Researcher: The target is a tail fiber assembly protein from Enterobacteriaceae, possibly just one domain of it. Our binder is a nanobody, numbered sequentially along its chain.

Target sequence: MINFKKFTSYTPDEDKSELVEAGVVFLRDENGNDWYECQKFFHENTIKIVYDSDNIVVSISNDVSTLWPVGASVAEIEILPEGVDINGNWMFDGKNVVERVRTADELKAMAESRRTG

Starting nanobody: QVQLVESGGGLVQAGGSLRLSCAASRRTLLIYYMAWFRQAPGKEREFVAKILFFLATETYGDSVKGRFTISRDKGKNTVYLQMDSLKPEDTAVYYCAAKDIPQGAKLGDDYYYWGQGTQVTVSS

The predicted pose of the binder on its target:
């Protein structure tokens, strides 16, 4: 199972200075894997999720190149539960996407999203 | 406006080779990925290969691994597809596609620019 954790921005080697000047921002995970280079390890027909430091799923795509995981982690999964969304109701437990138990704080956030959205 | 122009298609015997080229018309385009897709009559479009243009990282579809090689010339904004050990099943129109650097996360995506395609026919 592919799971790259805790991407943060970094300054790449001087041979990439042209890209930085053109506006490309570089990310690396906690093990030093570059975000652009690690995209090749994901399979084309799988589901990719971005999850935050609280393990909440914040983005989902079938194309890893559309994801921007700054401050977050990226995993590849085979099965996406029915009804999954990116509104804070779902989390990654290290293997599966599972529904989050709603708390009073979560219900408050859901009500706030409805008023602003 | 950016245009992608494919060339190099043709008729070849099984076991033969062809090299496709795809040139982008403008140098100011900051290209994220360039890719090859193909479509045989009556079938859905199939991913063939892509290259992360600014780092040259290659990815291949399962049906072409070990037979096809994607490469690029950054100075010419051009991508190439070297097709070796061709089979009749490789007969298709081959399309070039290009994608810009993303400006945020979103669900799903398509390539922004598509070429008109070049015919490859592999005879048995």
């Amino acid at each position: 199972m592919i799971n790259f954790k805790k991407f943060t921005s970094y300054t790449p080697d001087e041979d990439k200075s042209e890209l930085v000047e053109a506006g490309v921002v570089f990310l690396r995970d906690e093990n030093g894997n570059d975000w652009y280079e690690c995209q090749k390890f994901f399979h084309e027909n799988t589901i990719k999720i971005v999850y935050d430091s609280d393990n909440i799923v914040v983005s989902i795509s079938n194309d890893v190149s559309t994801l921007w995981p700054v401050g977050a982690s990226v995993a590849e999964i085979e099965i996406l539960p029915e009804g999954v969304d990116i509104n804070g109701n779902w989390m990654f437990d290290g293997k599966n996407v599972v529904e989050r138990v709603r708390t009073a704080d979560e219900l408050k956030a859901m009500a706030e999203s409805r008023r602003t959205g | 406006q950016v245009q992608l122009v494919e060339s190099g298609g043709g008729l070849v015997q099984a076991g033969g080779s062809l090299r496709l080229s795809c040139a982008a018309s403008r140098r100011t385009l900051l290209i994220y990925y360039m890719a090859w897709f193909r479509q045989a009559p009556g079938k859905e479009r199939e991913f063939v290969a892509k290259i992360l243009f600014f780092l040259a990282t290659e990815t291949y579809g399962d049906s072409v691994k070990g037979r096809f090689t994607i490469s690029r010339d950054k100075g010419k904004n051009t991508v190439y597809l070297q097709m070796d050990s061709l089979k009749p099943e490789d007969t298709a129109v081959y399309y070039c596609a290009a994608k810009d650097i993303p400006q945020g996360a979103k669900l799903g995506d398509d390539y922004y620019y598509w070429g008109q395609g070049t015919q490859v026919t592999v005879s048995s």

What is the site like?

Modeller: It spans helices and loops, with hydrophobic target residues such as L19, A22 and Y36 alongside polar Q39, D63 and S65. Every structure and binding outcome here is predicted, with nothing measured.

Researcher: The first trial changes the binder by T57R + D109S. What should that do to target engagement?

Modeller: Engagement is predicted to be much stronger. In CDR2, T57 rested against target K40, whereas the longer arginine hydrogen-bonds to the backbone of target Y36. In CDR3, D109 only grazed target T66, and serine makes no lasting contact.

The pose also shifts. Binder Y32 leaves target Q39 and S65 to pack on V24 and bond to the V25 backbone. Binder Y33 loses its bond to target Q39, while binder K50 gains one to target S65. Neither change can take sole credit, and both are carried forward.

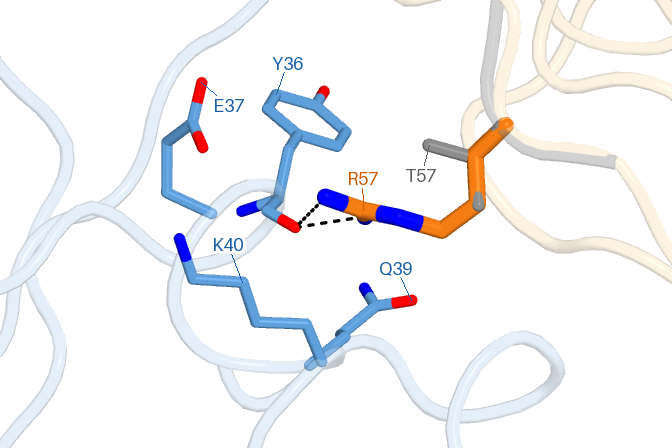
T57R near target Y36, E37, Q39 and K40, with the old binder laid onto the new pose (old side chain gray, new orange, target residues blue). Dashes in these pictures mark polar contacts in a single prediction; only those that persist from model to model count as bonds in the text.

Researcher: If the best design so far acquires L30I + L55N, which way would binding move?

Modeller: Downward, by prediction, so neither is kept. In CDR1, isoleucine extends position 30's contact from target G23 to A22 and V24 as well. In CDR2, asparagine trades L55's packing on target Y36 for a hydrogen bond to E37. That exchange may be a poor one, though it isn't isolated.

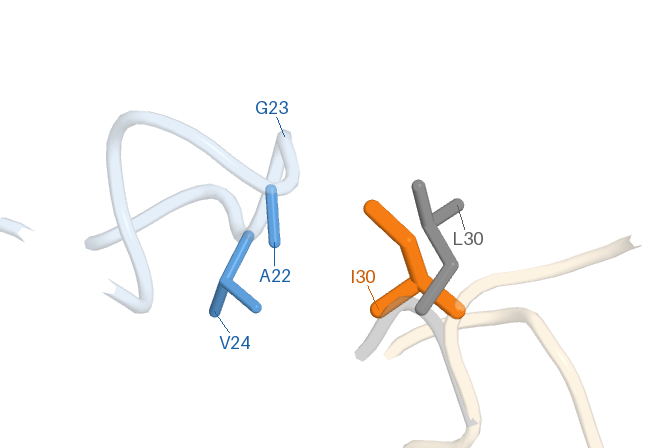
L30I beside target A22, G23 and V24.

Researcher: Suppose I say Y33A + E58T would impair recognition. True?

Modeller: True, predicted recognition is severely impaired, and the pair is dropped. Y33 in CDR1 lay against target S65, while E58 in CDR2 had no stable contact. The variant cannot be placed reliably. Removing the large ring is a plausible cause, but this pair can't establish it.

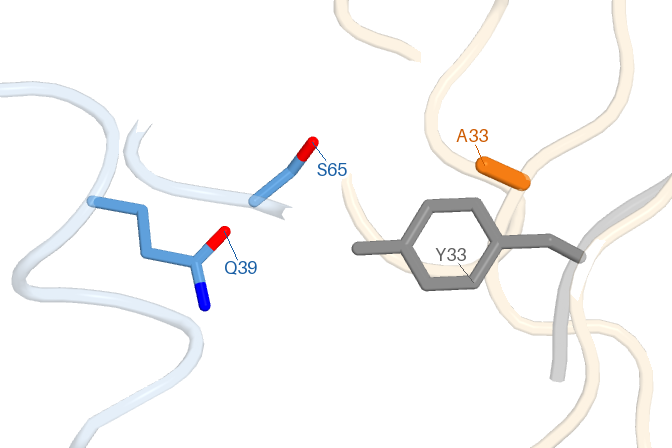
Y33A with target Q39 and S65.

Researcher: How does F54V alter the way the binder recognises the target?

Modeller: Recognition is expected to worsen, so F54 stays. Its ring in CDR2 covered target L19, V24 and Y36. Valine keeps Y36 and touches F26, and binder L55 picks up target E37, but the L19 and V24 contacts go. Valine seems too short to span this hydrophobic patch.

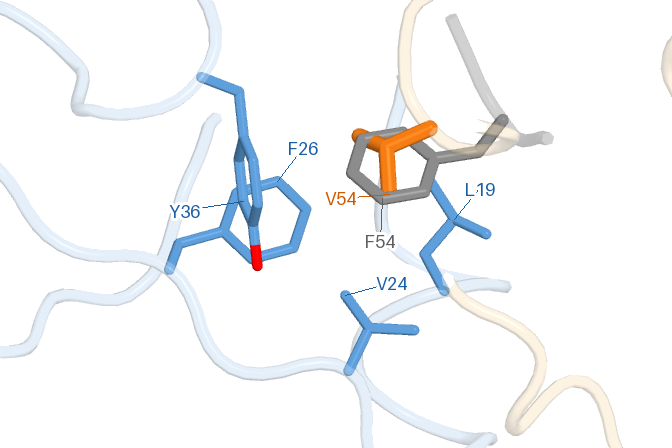
F54V among target L19, V24, F26 and Y36.

Researcher: Up, down or flat after P102M + G104L?

Modeller: Sharply down in the prediction, and both are rejected. In CDR3, P102 sat against the rings of target Y36 and W68, and G104 made a backbone-to-backbone hydrogen bond with target S65. No dependable pose emerges afterwards. Proline and glycine both have unusual backbone preferences, so either change could distort the loop.

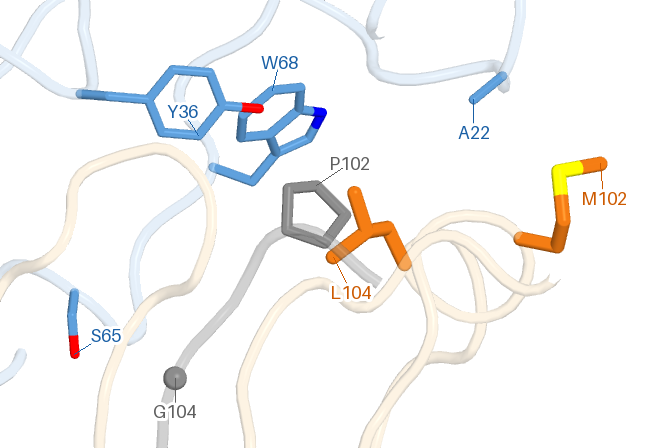
P102M + G104L laid onto the earlier pose, with target A22, Y36, S65 and W68.

Researcher: What do you predict for engagement with Y33I + E58T?

Modeller: Probably far weaker engagement, so the pair is set aside. Again no trustworthy pose forms. Isoleucine is bulkier than alanine but may still be a poor substitute for the flat ring against target S65. E58T is present both times, which leaves the cause open.

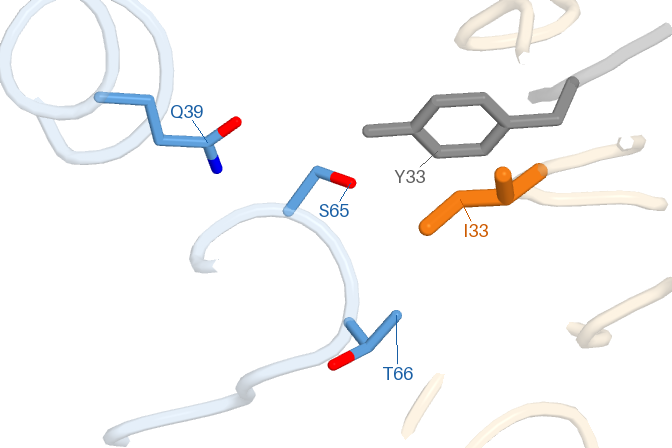
Y33I near target Q39, S65 and T66.

Researcher: Imagine adding L29R + P102M. Where would binding go?

Modeller: Steeply downward, most likely, so neither stays. L29 in CDR1 only brushed target A22, and arginine holds no contact. Methionine loses proline's packing on target Y36 and W68. The pose shifts, with binder Y32 and Y33 returning to target Q39 and the bonds from binder Y32 to target V25 and binder K50 to target S65 lost. Losing proline looks the likelier cause.

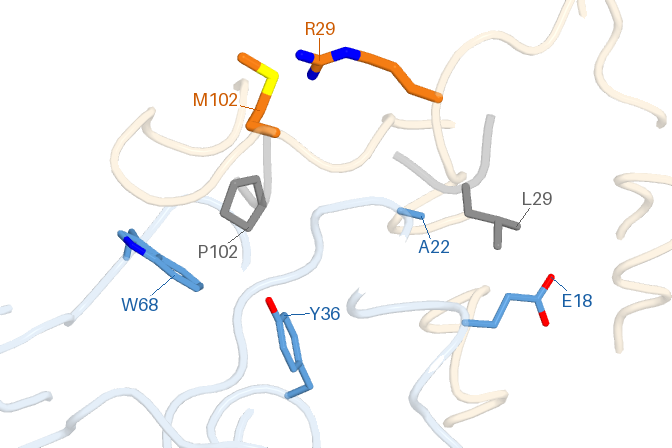
L29R + P102M with target E18, A22, Y36 and W68.

Researcher: Is it true that K99R would impair recognition?

Modeller: No, recognition is predicted to improve, and K99R joins the best design so far. This CDR3 position keeps its positive charge, but in this pose neither lysine nor arginine touches the target consistently. The contacts don't explain the gain.

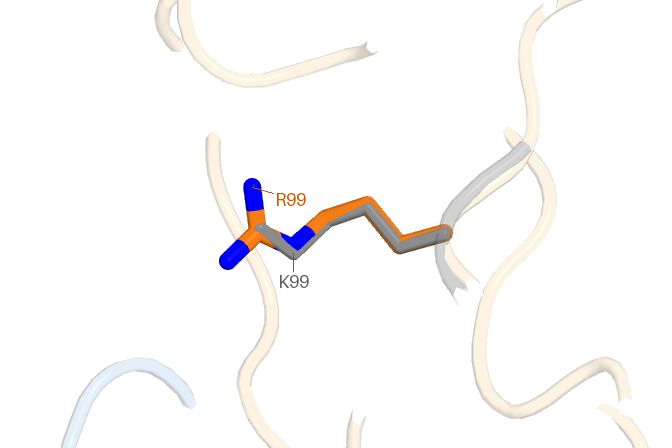
K99R, with no target residue close enough to draw.

Researcher: What happens to recognition with L30K + L55N?

Modeller: It worsens in the prediction, and both are discarded. Lysine keeps target A22 and G23 but loses V24. Asparagine again bonds to target E37 and gives up Y36. Binder Y32 gains packing on target Y36, while binder R57 loses its backbone bond there and rests on target Q39. L55N is common to two setbacks, which makes it suspect without proving it responsible.

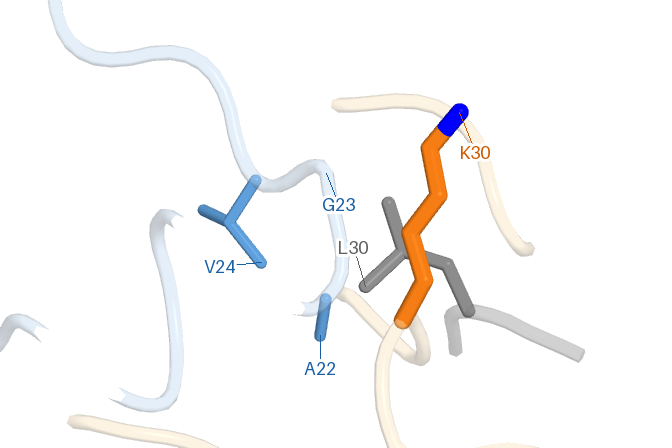
L30K beside target A22, G23 and V24.

Researcher: L30P + Y33F: up, down or flat?

Modeller: Predicted binding is about flat, so the best design so far stands. Proline retains target A22 and G23 but not V24. Y33 was only skimming target Q39 and S65, and phenylalanine packs on S65. Binder R57 also gains contact with target K40. The tyrosine hydroxyl appears dispensable, at least in this pairing.

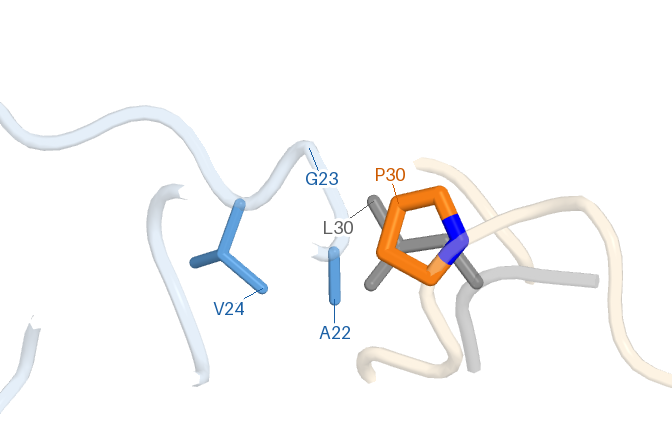
L30P beside target A22, G23 and V24.

Researcher: What consequence would L30V + F54M have for engagement?

Modeller: Probably no real change, and they aren't adopted. Valine holds target G23 and V24 but lets go of A22. Methionine reaches target L19, V24 and Y36 just as phenylalanine did, and binder Y32 adds packing on target Y36. Hydrophobic reach may matter more than aromaticity at position 54.

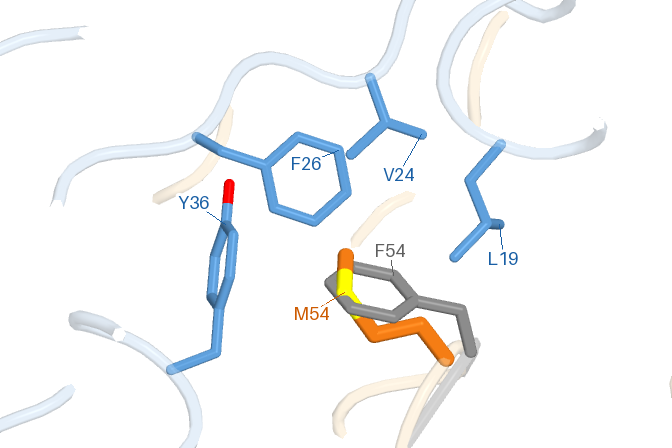
F54M among target L19, V24, F26 and Y36.

Researcher: If the best design so far took on Y33N + K50E, which way would binding move?

Modeller: Far downward, by prediction, so both are rejected. K50 in CDR2 formed a salt bridge with target D63 and a hydrogen bond with S65. Glutamate loses both and plausibly repels D63. Like the new asparagine, it merely grazes target S65.

The pose shifts, and binder Y32 loses target V24 and V25, which binder I101 and Q103 respectively take up. Binder L30 trades target G23 for L19. The ring at 33 is also gone, so charge reversal may not be the whole cause.

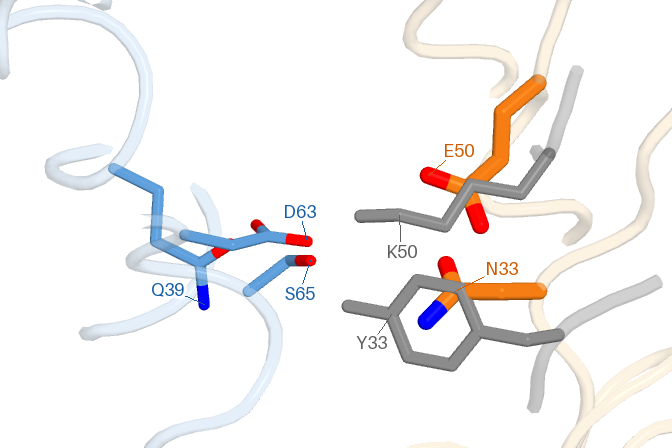
Y33N + K50E with target Q39, D63 and S65.

Researcher: F54Q would impair recognition. True or not?

Modeller: True, as predicted here, so F54 remains. Glutamine keeps target L19 but loses V24 and Y36. It is about as long as methionine, which suggests that its polar tip is what suits this greasy patch poorly.

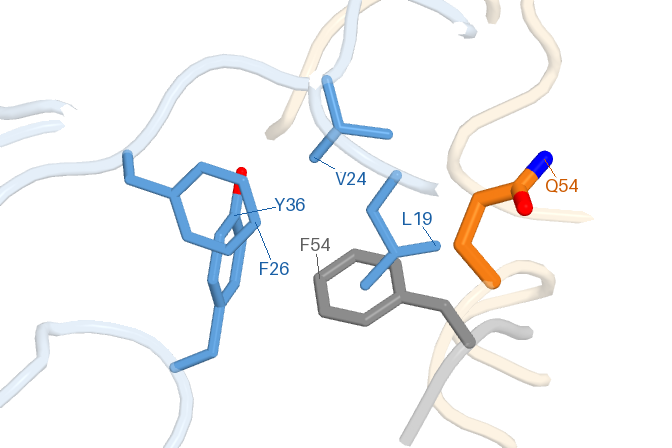
F54Q among target L19, V24, F26 and Y36.

Researcher: How does Y33F + G104R affect recognition?

Modeller: Predicted recognition worsens greatly, and the pair is dropped. No reliable pose remains to show the bond between binder G104 and target S65. Since Y33F was tolerated alongside L30P, suspicion falls on arginine, which may not fit where the backbones meet.

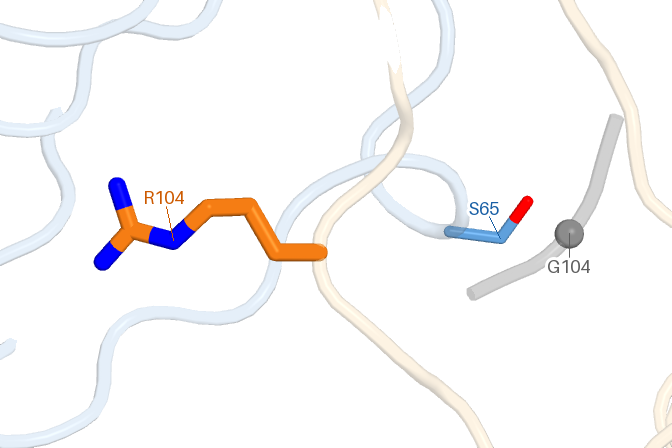
Y33F + G104R laid onto the earlier pose, showing G104R near target S65.

Researcher: And binding after P102W: up, down or flat?

Modeller: A long way down, by prediction, so proline stays. Tryptophan might seem a natural partner for target Y36 and W68, yet the variant finds no convincing pose. It may be too large for proline's place, or leave the loop too loose.

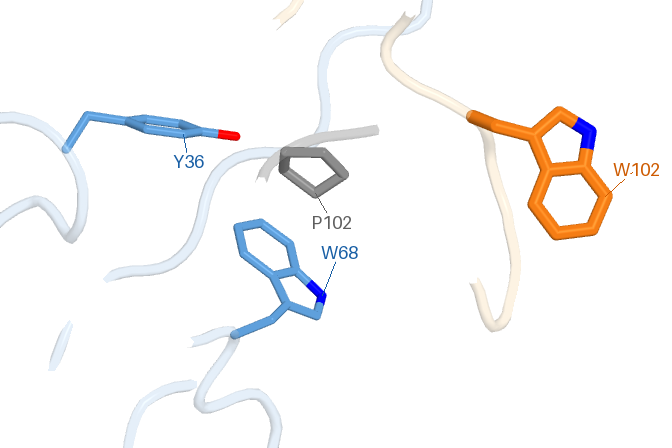
P102W laid onto the earlier pose, with target Y36 and W68.

Researcher: What should G104H do to engagement?

Modeller: Engagement is expected to be much weaker, so glycine is retained. The backbone bond to target S65 disappears and the pose shifts. Binder P102 comes off target Y36, and binder Y32 moves there from target V24 and V25. New contacts from binder Y33 and R57 to target Q39 and K40 don't compensate. This single change suggests there is little room for a side chain.

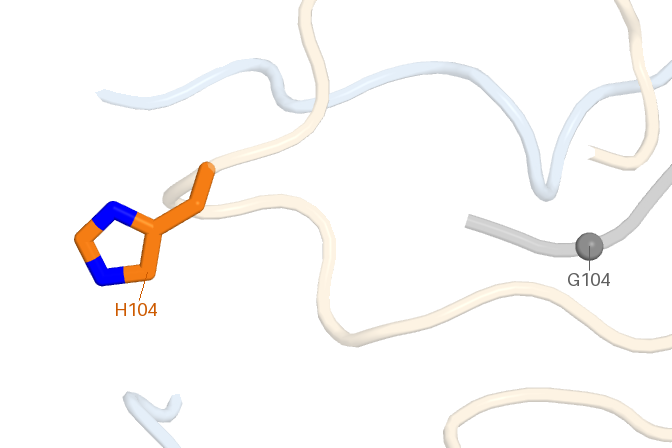
G104H, with the old binder laid onto the new pose and no target residue close enough to draw.

Researcher: Were we to introduce P102S, where would binding go?

Modeller: Sharply downward, most likely, and it isn't kept. With serine replacing the proline that met target Y36 and W68, the binder can't be placed with confidence. Serine is small, so excess bulk can't explain every loss here. Proline's rigid, nonpolar ring seems to be what counts.

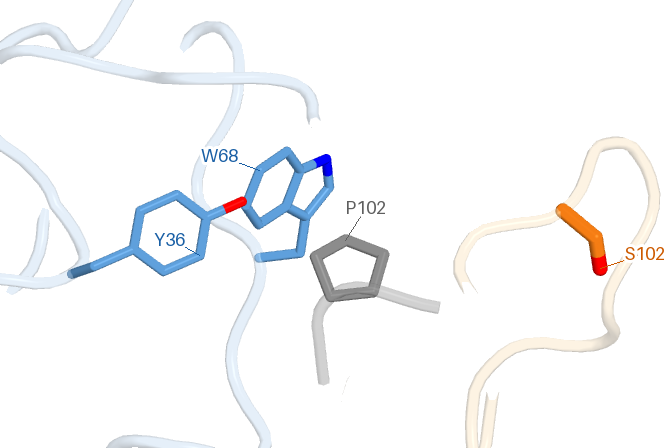
P102S laid onto the earlier pose, with target Y36 and W68.

Researcher: Would it be true to say Y33I impairs recognition?

Modeller: True, the predicted impairment is severe, so Y33 stays. No credible pose forms, this time without E58T. Tyrosine's faint contacts with target Q39 and S65 hardly explain that. Its ring may instead support the neighbouring binder loops.

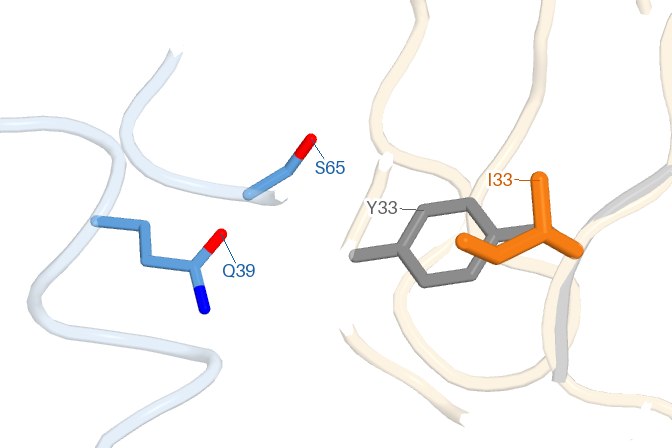
Y33I laid onto the earlier pose, with target Q39 and S65.

Researcher: Which design is best overall?

Modeller: The one carrying T57R + K99R + D109S. It is predicted to bind far better than the start, with a confidently modelled interface.

Final nanobody: QVQLVESGGGLVQAGGSLRLSCAASRRTLLIYYMAWFRQAPGKEREFVAKILFFLARETYGDSVKGRFTISRDKGKNTVYLQMDSLKPEDTAVYYCAARDIPQGAKLGSDYYYWGQGTQVTVSS

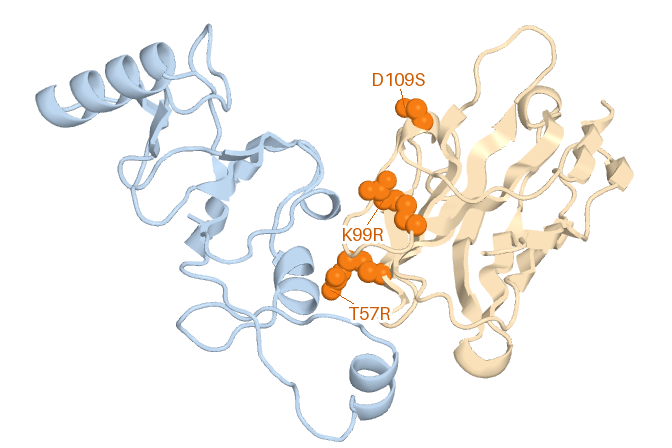
The final complex, target pale blue and binder pale orange, with side chains that differ from the start as orange spheres.

Researcher: So what does this target want from a binder?

Modeller: The predictions favor hydrophobic cover for target L19, V24 and Y36, from phenylalanine or perhaps methionine at binder 54, with leucines at 52 and 55 also on Y36. Binder L30 covers target A22 to V24 and seems more forgiving. In CDR3, they favor proline at 102 against target Y36 and W68, and glycine at 104 against the S65 backbone, with binder Q103 bonding to the target's T66 backbone.

Around that core, binder Y32 and R57 bond to the target backbone, while binder K50 and framework K65 pair with target D63 and E44. Position 33 favors an aromatic ring, and 99 prefers arginine to lysine for reasons unseen.

The predictions argue against replacing binder P102 or G104, losing the ring at 33, or putting a short or polar side chain at 54. From paired changes only, they also caution against asparagine at 55 and a negative charge at 50.